# Redesigning an antibody against a Roadblock/LAMTOR2 domain

The target is a Roadblock/LAMTOR2 domain-containing protein from Chloracidobacterium. The site spans helices near both ends of its sequence, along with neighbouring loops.

Target sequence: MTFLELLEGILARVEGSVGIAIMGLDGLAIEQAQVPSKMELGERVALIATSHATLLRNTMRMSSDTGVGALSELTLMSDEFLLVVRLIGREYFIILALSPGGNLGRARFELRKAHLLLEREFV

Starting antibody Fv: VH: QVQLVQSGAEVKKPGSSVKVSCKASGYLFKLYEMHWVRQAPGQGLEWIGYIAPIFDESEYNQNFKDKATITADESTNTAYMELSSLRSEDTAFYFCARDEGSSDYWGQGTTVTVSS VL: DIQLTQSPSSLSASVGDRVTMSCKSSQSNDGQEDTALALAWYQQKPGKAPKLLIYWYPRLASGVPSRFSGSGSGTDFTLTISSLQPEDIATYYCHQAKFPPTFGGGTKLEIK

Predicted complex (target, then binder):
């Protein structure tokens, strides 16, 4: 299974999907995909993911420094997107963008599965 | 060389239960969902539910929530589906299946016959 | 839940004919969901497990002959066999992967 096939499968199964990307915390995209009928919005997901890499690094540091523990996931809710982020090891993350009203519970489940599959690839 | 091999045909009396097995090989069993699908004689395909073995989490079609129990054994790479309180309308072929991108994998099917 | 309605329920055609069959999905709550990405077509011969033909609209699965194709968008999808062959006698099901997954009722294809 390729990274693209993994990502497209997630988009197919999660209601409200717009776009998805596997990212390095350095802001570099490893792979991305978007829902064809939402191509314009989906292309913005890569930009959103790049701009959020620094936020993730800072949040990881703060969680460790304040004794909250290691960060595993983050959900951001805005007027146009629900963003579901799952950390993969220490240097990567996966981000799934949903429309408002998307199936957040299914999205979180799918990213948990993807994390375990991808962890084999980045170790 | 992904393979899903199901247990053999079963003939059962009404009110009893049956447990169908699906032994997987050729892939990392715990990382993929295993789905179960029913096909009554002369009828279409009906999704029953799935298990995600790594999380030990199952979800069901609402019509099967009180009928089917799906489990997995990671030590033997085997998924199970148990049907309880069997009735004649439970007579069907039962398939296990794993979905994977550009292809999918199905067991050969298990016939369950419920008769008095 | 997304319901899939297939038509016709049965179809009879001659070898060499162009054959089409339809799958129509119900609308989901978000109305803008791209059902095509989630849609698949299966071929099932008697006594056998289903075989994947088309996945993630309109991609052909590995080993599937090029006479099979998928078309359509939104909620209306079509499976086409450009030149029917004797080995294409089967029942054809559409399937959608959004949770919970569902199948259409099937189209039984016979040769005259």
């Amino acid at each position: 299974m390729t990274f693209l096939e993994l990502l497209e499968g997630i988009l197919a199964r999660v209601e409200g999907s717009v776009g998805i990307a596997i990212m390095g915390l350095d802001g570099l995209a490893i792979e991305q995909a978007q829902v064809p009928s939402k191509m314009e919005l989906g292309e913005r997901v890569a930009l959103i993911a790049t701009s959020h890499a620094t936020l993730l690094r800072n949040t990881m540091r703060m969680s460790s420094d304040t004794g909250v523990g290691a960060l595993s996931e983050l959900t951001l809710m805005s007027d146009e997107f629900l963003l579901v982020v799952r950390l993969i090891g220490r240097e990567y993350f996966i981000i799934l963008a949903l429309s408002p009203g998307g199936n957040l519970g299914r999205a979180r489940f799918e990213l948990r599965k993807a994390h375990l599959l991808l962890e084999r690839e980045f170790v | 060389q992904v393979q899903l091999v199901q247990s053999g045909a079963e003939v059962k009396k009404p009110g009893s239960s049956v447990k169908v097995s699906c032994k997987a090989s050729g892939y990392l069993f715990k990382l993929y969902e295993m789905h179960w699908v029913r096909q009554a004689p002369g009828q279409g395909l009906e999704w029953i539910g799935y298990i995600a073995p790594i999380f030990d989490e199952s979800e069901y079609n609402q019509n099967f929530k009180d009928k089917a129990t799906i489990t997995a054994d990671e030590s033997t790479n085997t998924a199970y589906m148990e049907l309880s309180s069997l009735r004649s309308e439970d007579t069907a072929f039962y398939f296990c299946a794993r979905d994977e991108g550009s292809s999918d994998y199905w067991g050969q099917g298990t016939t369950v016959t419920v008769s008095s | 839940d997304i319901q899939l309605t297939q038509s016709p329920s049965s179809l009879s055609a001659s070898v060499g004919d162009r054959v089409t069959m339809s799958c129509k999905s119900s609308q989901s709550n978000d109305g803008q969901e791209d059902t095509a990405l989630a849609l698949a077509w299966y071929q099932q011969k008697p006594g056998k497990a289903p075989k994947l033909l088309i996945y993630w609209y309109p991609r052909l699965a590995s080993g599937v002959p090029s006479r099979f194709s998928g078309s359509g968008s939104g909620t209306d999808f079509t499976l086409t066999i450009s030149s029917l062959q004797p080995e294409d006698i089967a029942t054809y099901y559409c399937h959608q992967a959004k949770f919970p997954p569902t199948f259409g009722g099937g189209t039984k294809l016979e040769i005259k």

Every structure and outcome here is computed rather than measured, with effects judged by comparing predicted interfaces. Binder residues are marked HC (heavy chain) or LC (light chain), and unmarked residues belong to the target. Numbering runs sequentially along each chain. Each mutant is made from, and compared with, the best design so far, called the baseline.

1. Is the HC E57L mutant a stronger binder? No, it is predicted to bind about as well, so the baseline stays. The glutamate's salt bridge with R112 gives way to leucine packing against F109, and HC E33 loses its salt bridge with R106. Gains and losses seem to cancel.

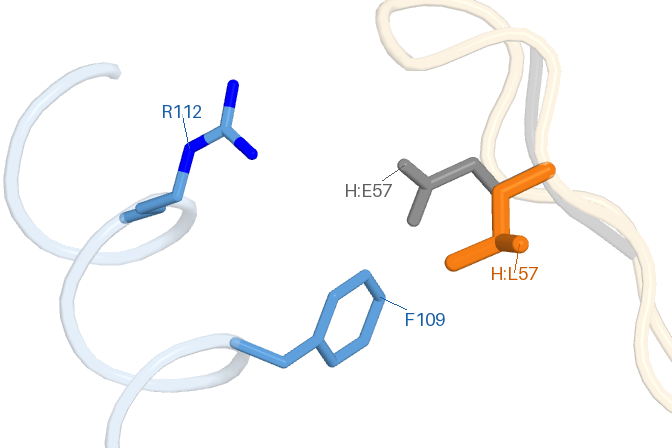
HC E57L, with the old side chain in gray, the new one in orange, and target F109 and R112 in blue. In every panel, a dashed line is a polar contact in that particular model; a bond that most other predictions lack is treated as absent in the text.

2. Is the interaction likely to be reinforced by LC D34V? No, it is predicted to be undermined. The aspartate rests against V35 and S37 and hydrogen bonds to the S37 backbone. Valine's side chain cannot make that bond, a plausible cause, although the mutant's placement is too uncertain to tell.

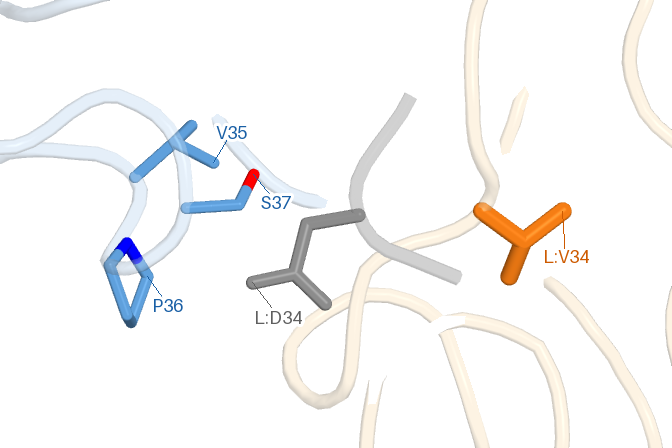
LC D34V beside target V35, P36 and S37.

3. Does HC Y32F + LC K98D make the association less stable? Yes, far less stable in the prediction, with no reliable binding position. In the baseline, HC Y32 touches L117 and LC K98 hydrogen bonds to the backbone of L11, A12 and V14. Aspartate cannot donate such bonds, but neither substitution is tested alone.

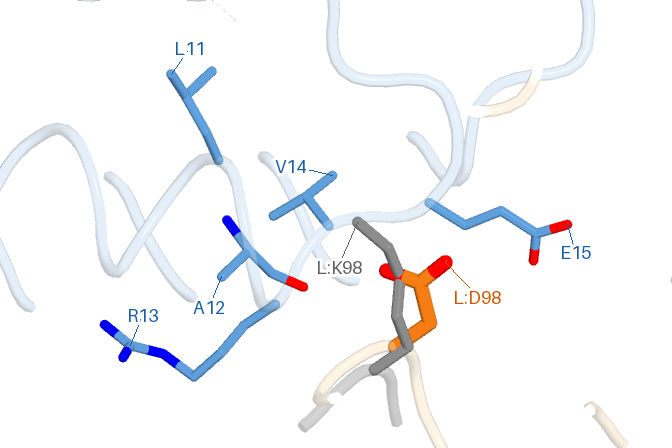
LC K98D beside target residues L11 through E15.

4. Is it fair to say that LC E33K + LC D34F outperforms the baseline? No, it is predicted to underperform by a wide margin. LC E33 only grazes E15, whereas LC D34 bonds to the S37 backbone. Losing that bond may matter again, but the complex cannot be modelled with confidence, and the charge reversal could contribute.

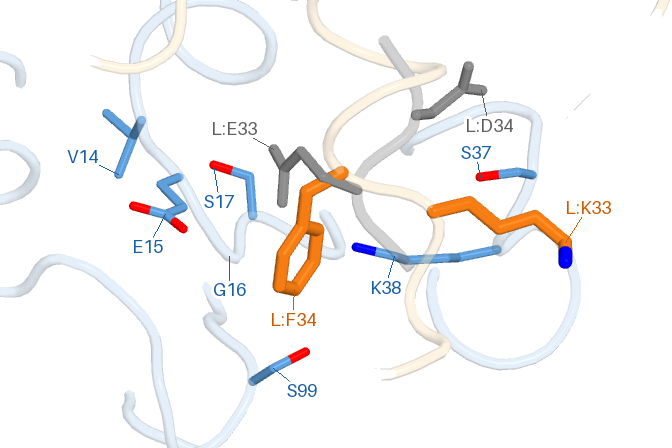
LC E33K + LC D34F near target E15, S37 and K38.

5. Does HC F55Y bring about stronger binding? No, predicted binding weakens sharply. The phenylalanine nestles among F109, R112, K113 and L116. Tyrosine's hydroxyl adds length and polarity that this patch may not accommodate, though there is no trustworthy mutant structure to check.

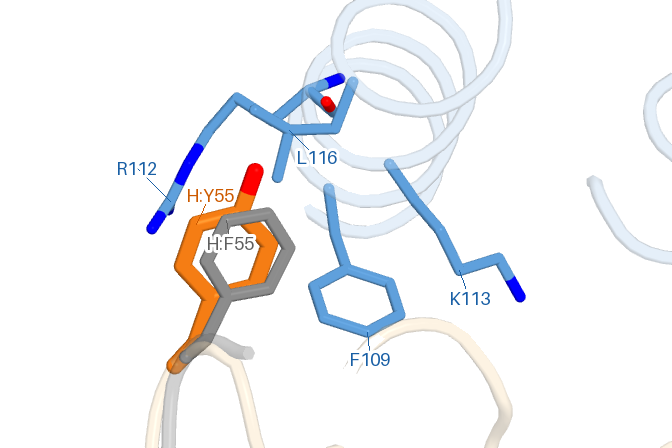
HC F55Y among target F109, R112, K113 and L116.

6. Can we tell whether HC A52G damages the interface? Binding is expected to hold, without improving on the baseline. Removing the methyl group ends this residue's contact with F109, and the binder shifts. HC E57 now reaches F109 and pairs with K113, perhaps offsetting packing lost at L117, S37 and E5.

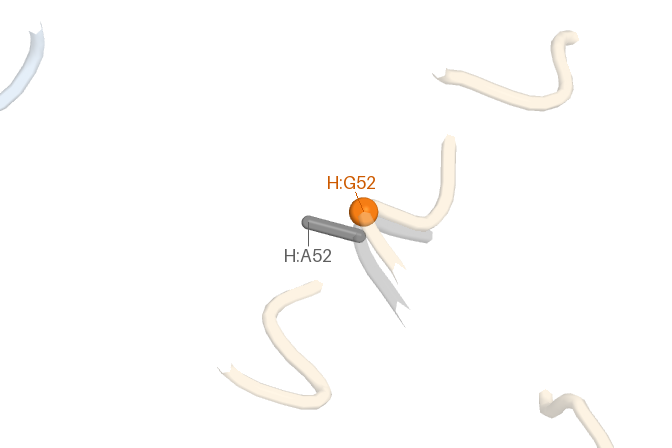
HC A52G, with the old binder superimposed on the new pose.

7. Is the HC F55L mutant a stronger binder? Yes, it is predicted to be stronger, and it becomes the baseline. Leucine keeps the contacts with F109 and R112 but gives up K113 and L116, and some contacts vanish elsewhere. These losses do not explain the gain; a smaller hydrophobic side chain may simply fit more comfortably.

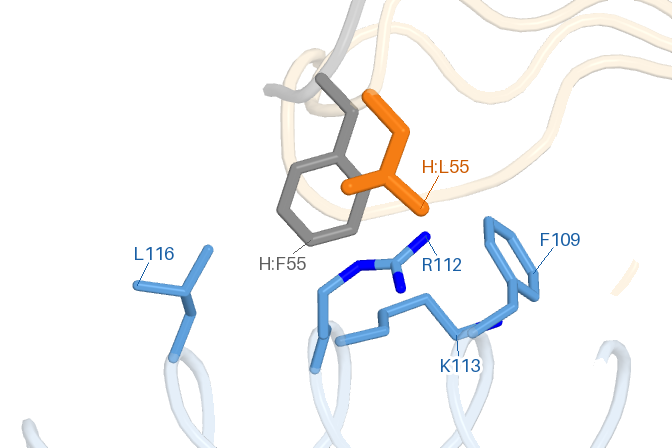
HC F55L among target F109, R112, K113 and L116.

8. Is LC N29S + LC K98F likely to reinforce the interaction? Yes, according to the prediction, and both substitutions carry forward. LC position 29 has no lasting target contact before or after. At LC 98, lysine's backbone hydrogen bonds give way to a ring lying across A12, R13, V14 and E15, while LC E33 gains a salt bridge with K38. The ring is a plausible contributor, but its effect is not isolated.

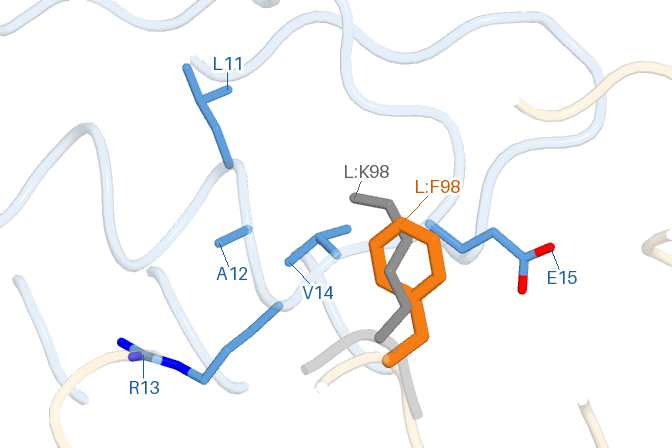
LC K98F beside target residues L11 through E15.

9. Does HC I54L + LC A97G make the association less stable? Yes, modelled stability falls. HC I54 touches K113, L116 and L117, and leucine, branched differently, no longer reaches L117. Glycine at LC 97 skims A12 and R13 as alanine does. Either poorer packing or a floppier loop could be responsible.

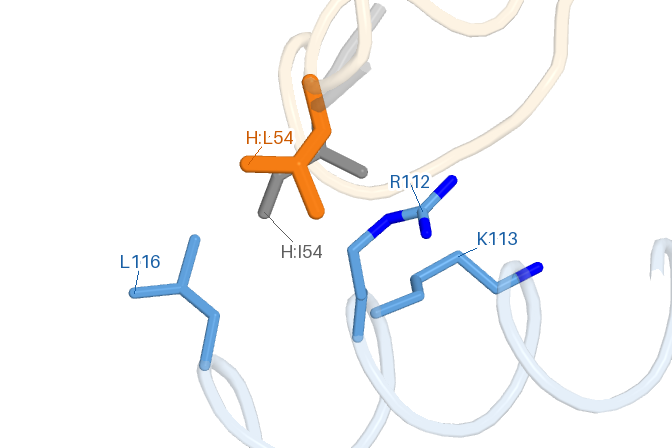
HC I54L near target R112, K113 and L116, with the old binder superimposed on the new pose.

10. Is it correct that HC I54W + LC A97L outperforms the baseline? No, it is predicted to underperform. Tryptophan keeps isoleucine's partners and adds a hydrogen bond to the K113 backbone, while LC L97 settles against A12. However, HC Y50 and HC L55 both lose F109, suggesting that added bulk disturbs the existing fit.

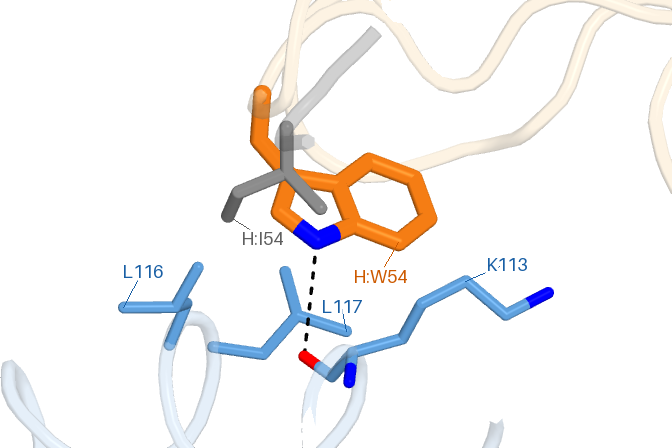
HC I54W against target K113, L116 and L117.

11. Does HC E59I + HC G101L produce stronger binding? No, computed binding roughly matches the baseline, which stays. HC position 59 trades a salt bridge with R106 for a glancing touch. HC position 101, previously just brushing R13, now leans on G9 and A12. The new packing may compensate for the lost charge pair.

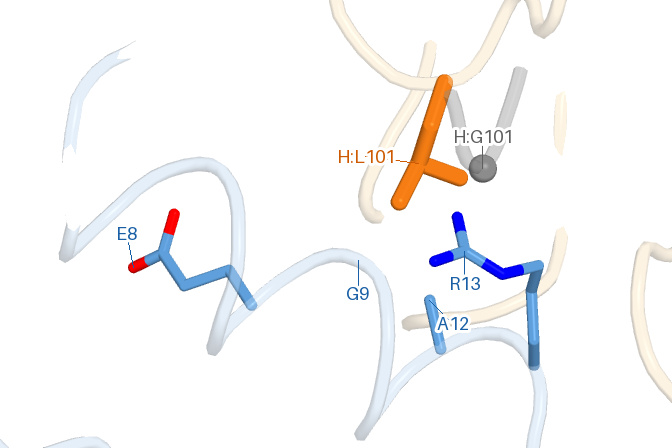
HC G101L near target E8, G9, A12 and R13.

12. Can we tell whether LC D30Y + LC A97K damages the interface? Binding is expected to benefit, and both substitutions join the baseline. LC D30 has no settled partner, but tyrosine's broad ring reaches E15, G102 and N103. LC position 97 still only skims A12 and R13, and HC L31 gains contact with R120. The contacts point toward the tyrosine, though the lysine may also contribute.

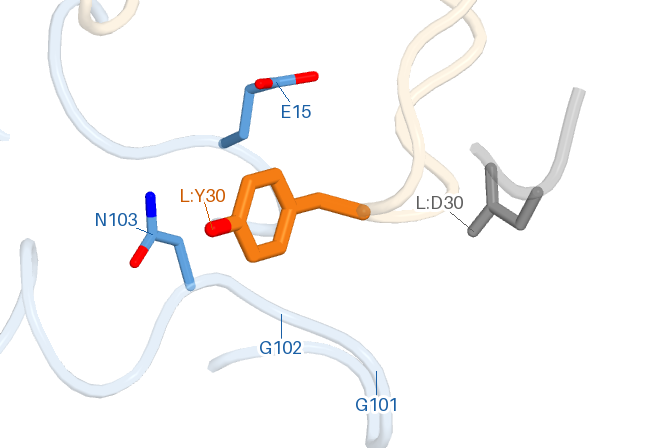
LC D30Y near target E15, G101, G102 and N103, with the old binder superimposed on the new pose.

13. Is the HC L55E mutant a stronger binder? No, it is predicted to be weaker. Leucine here touches F109, R112 and K113. Glutamate forms a salt bridge with R112 and a hydrogen bond to the K113 backbone, but loses F109. Those bonds probably fail to repay the cost of stripping water from a charge in a partly hydrophobic patch.

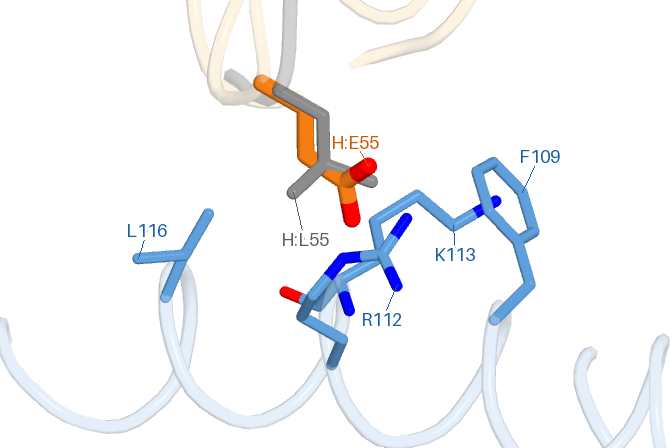
HC L55E among target F109, R112, K113 and L116.

14. Is the interaction likely to be reinforced by LC Y30N + LC F98R? No, it is predicted to be severely undermined. Asparagine replaces tyrosine's packing with hydrogen bonds to E15 and the G101 backbone. Arginine bonds to the A12 backbone and still touches R13, V14 and E15. Together, the polar replacements seem a poor exchange for the aromatic surfaces.

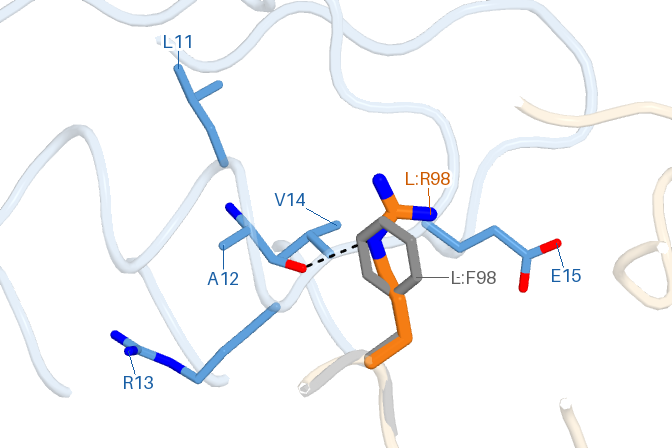
LC F98R beside target residues L11 through E15.

15. Does LC F98I make the association less stable? Yes, predicted stability drops. Isoleucine retains R13, V14 and E15 but misses A12. LC Y30 also loses E15 and G102, and LC S28 loses its hydrogen bond to E15. Hydrophobicity alone appears insufficient: phenylalanine's flat shape may both cover the target and support its neighbours.

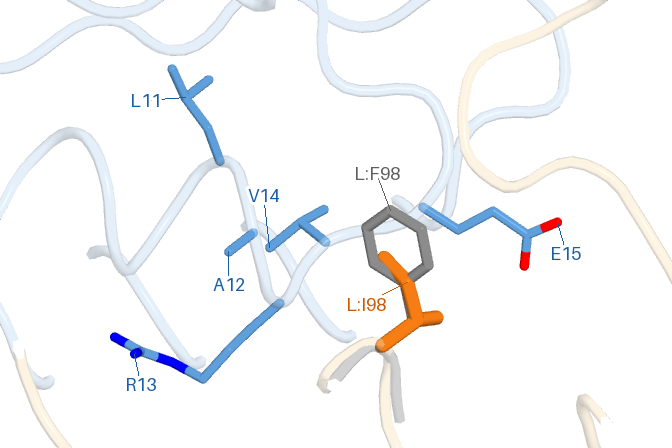
LC F98I beside target residues L11 through E15.

16. Is it fair to say that LC R59K + LC F98I outperforms the baseline? No, its predicted binding is poorer. Lysine preserves arginine's salt bridge with E8, while isoleucine again misses A12. Since LC F98I is unfavorable alone, it may account for the decline, and the lysine does not rescue it.

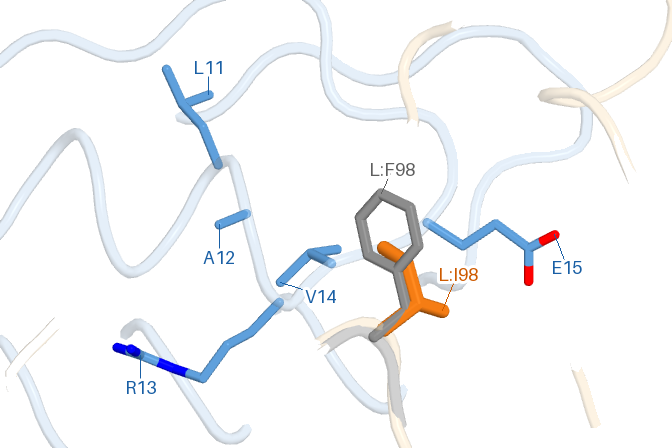
LC F98I in the double mutant, beside target residues L11 through E15.

17. Does HC L31D bring about stronger binding? Yes, stronger binding is predicted, and the substitution is kept. Leucine lies against L117 and R120. Aspartate maintains the L117 contact and forms a salt bridge with R120, so the gain probably comes from giving that positive charge a partner.

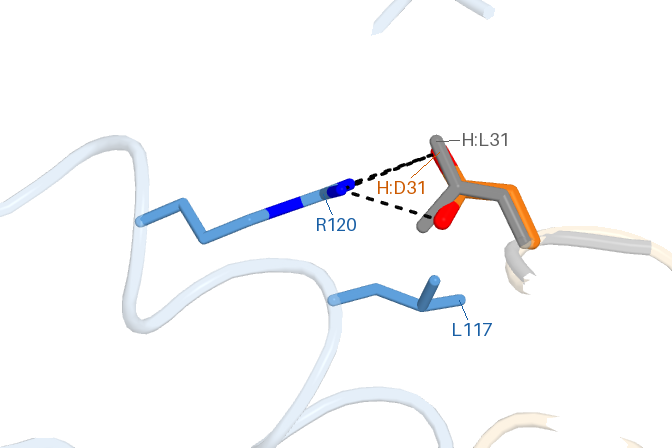
HC L31D beside target L117 and R120.

The best design overall carries HC L31D + HC F55L + LC N29S + LC D30Y + LC A97K + LC K98F. It is predicted to bind far better than the starting antibody, and its interface is modelled with confidence.

Final sequence: VH: QVQLVQSGAEVKKPGSSVKVSCKASGYLFKDYEMHWVRQAPGQGLEWIGYIAPILDESEYNQNFKDKATITADESTNTAYMELSSLRSEDTAFYFCARDEGSSDYWGQGTTVTVSS VL: DIQLTQSPSSLSASVGDRVTMSCKSSQSSYGQEDTALALAWYQQKPGKAPKLLIYWYPRLASGVPSRFSGSGSGTDFTLTISSLQPEDIATYYCHQKFFPPTFGGGTKLEIK

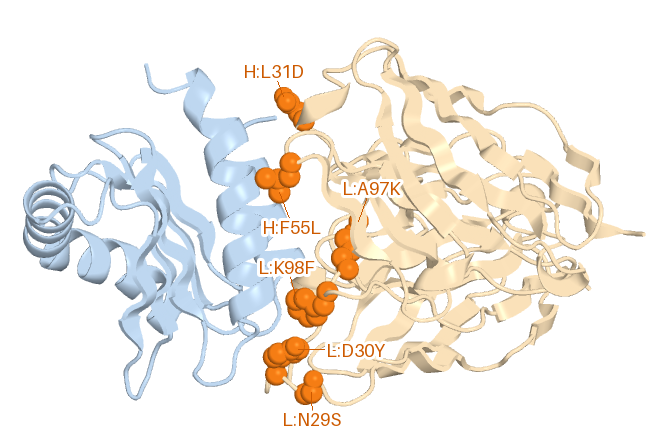
The final complex, with the target in pale blue, the binder in pale orange, and side chains that differ from the start as orange spheres.

So what does this target want from a binder? Along the helix from R106 to R120, the predictions favor medium-sized hydrophobic side chains bordered by acidic ones. HC I54 and HC L55 together cover F109, L116 and L117, while HC D31, HC E33, HC E57 and HC E59 pair with R120, K113, R112 and R106, respectively. Aspartate at HC 31 helps on its own, whereas the acids at HC 57 and HC 59 appear replaceable when new packing compensates.

Around A12 to E15 and the loop at G102 and N103, the predictions favor aromatic rings: phenylalanine at LC 98 and, on evidence from paired substitutions only, tyrosine at LC 30. They also favor keeping LC D34 for its hydrogen bond to S37. LC L37 and LC W56 cover L11 and A12, and LC R59 pairs with E8, though none is tested alone.

The predictions argue against tyrosine or glutamate at HC 55, hydrophobic replacements at LC 34, and isoleucine at LC 98. Paired substitutions also suggest caution about replacing HC I54 or putting a charge back at LC 98. Here, an added hydrogen bond or salt bridge looks most useful when the packing around it survives.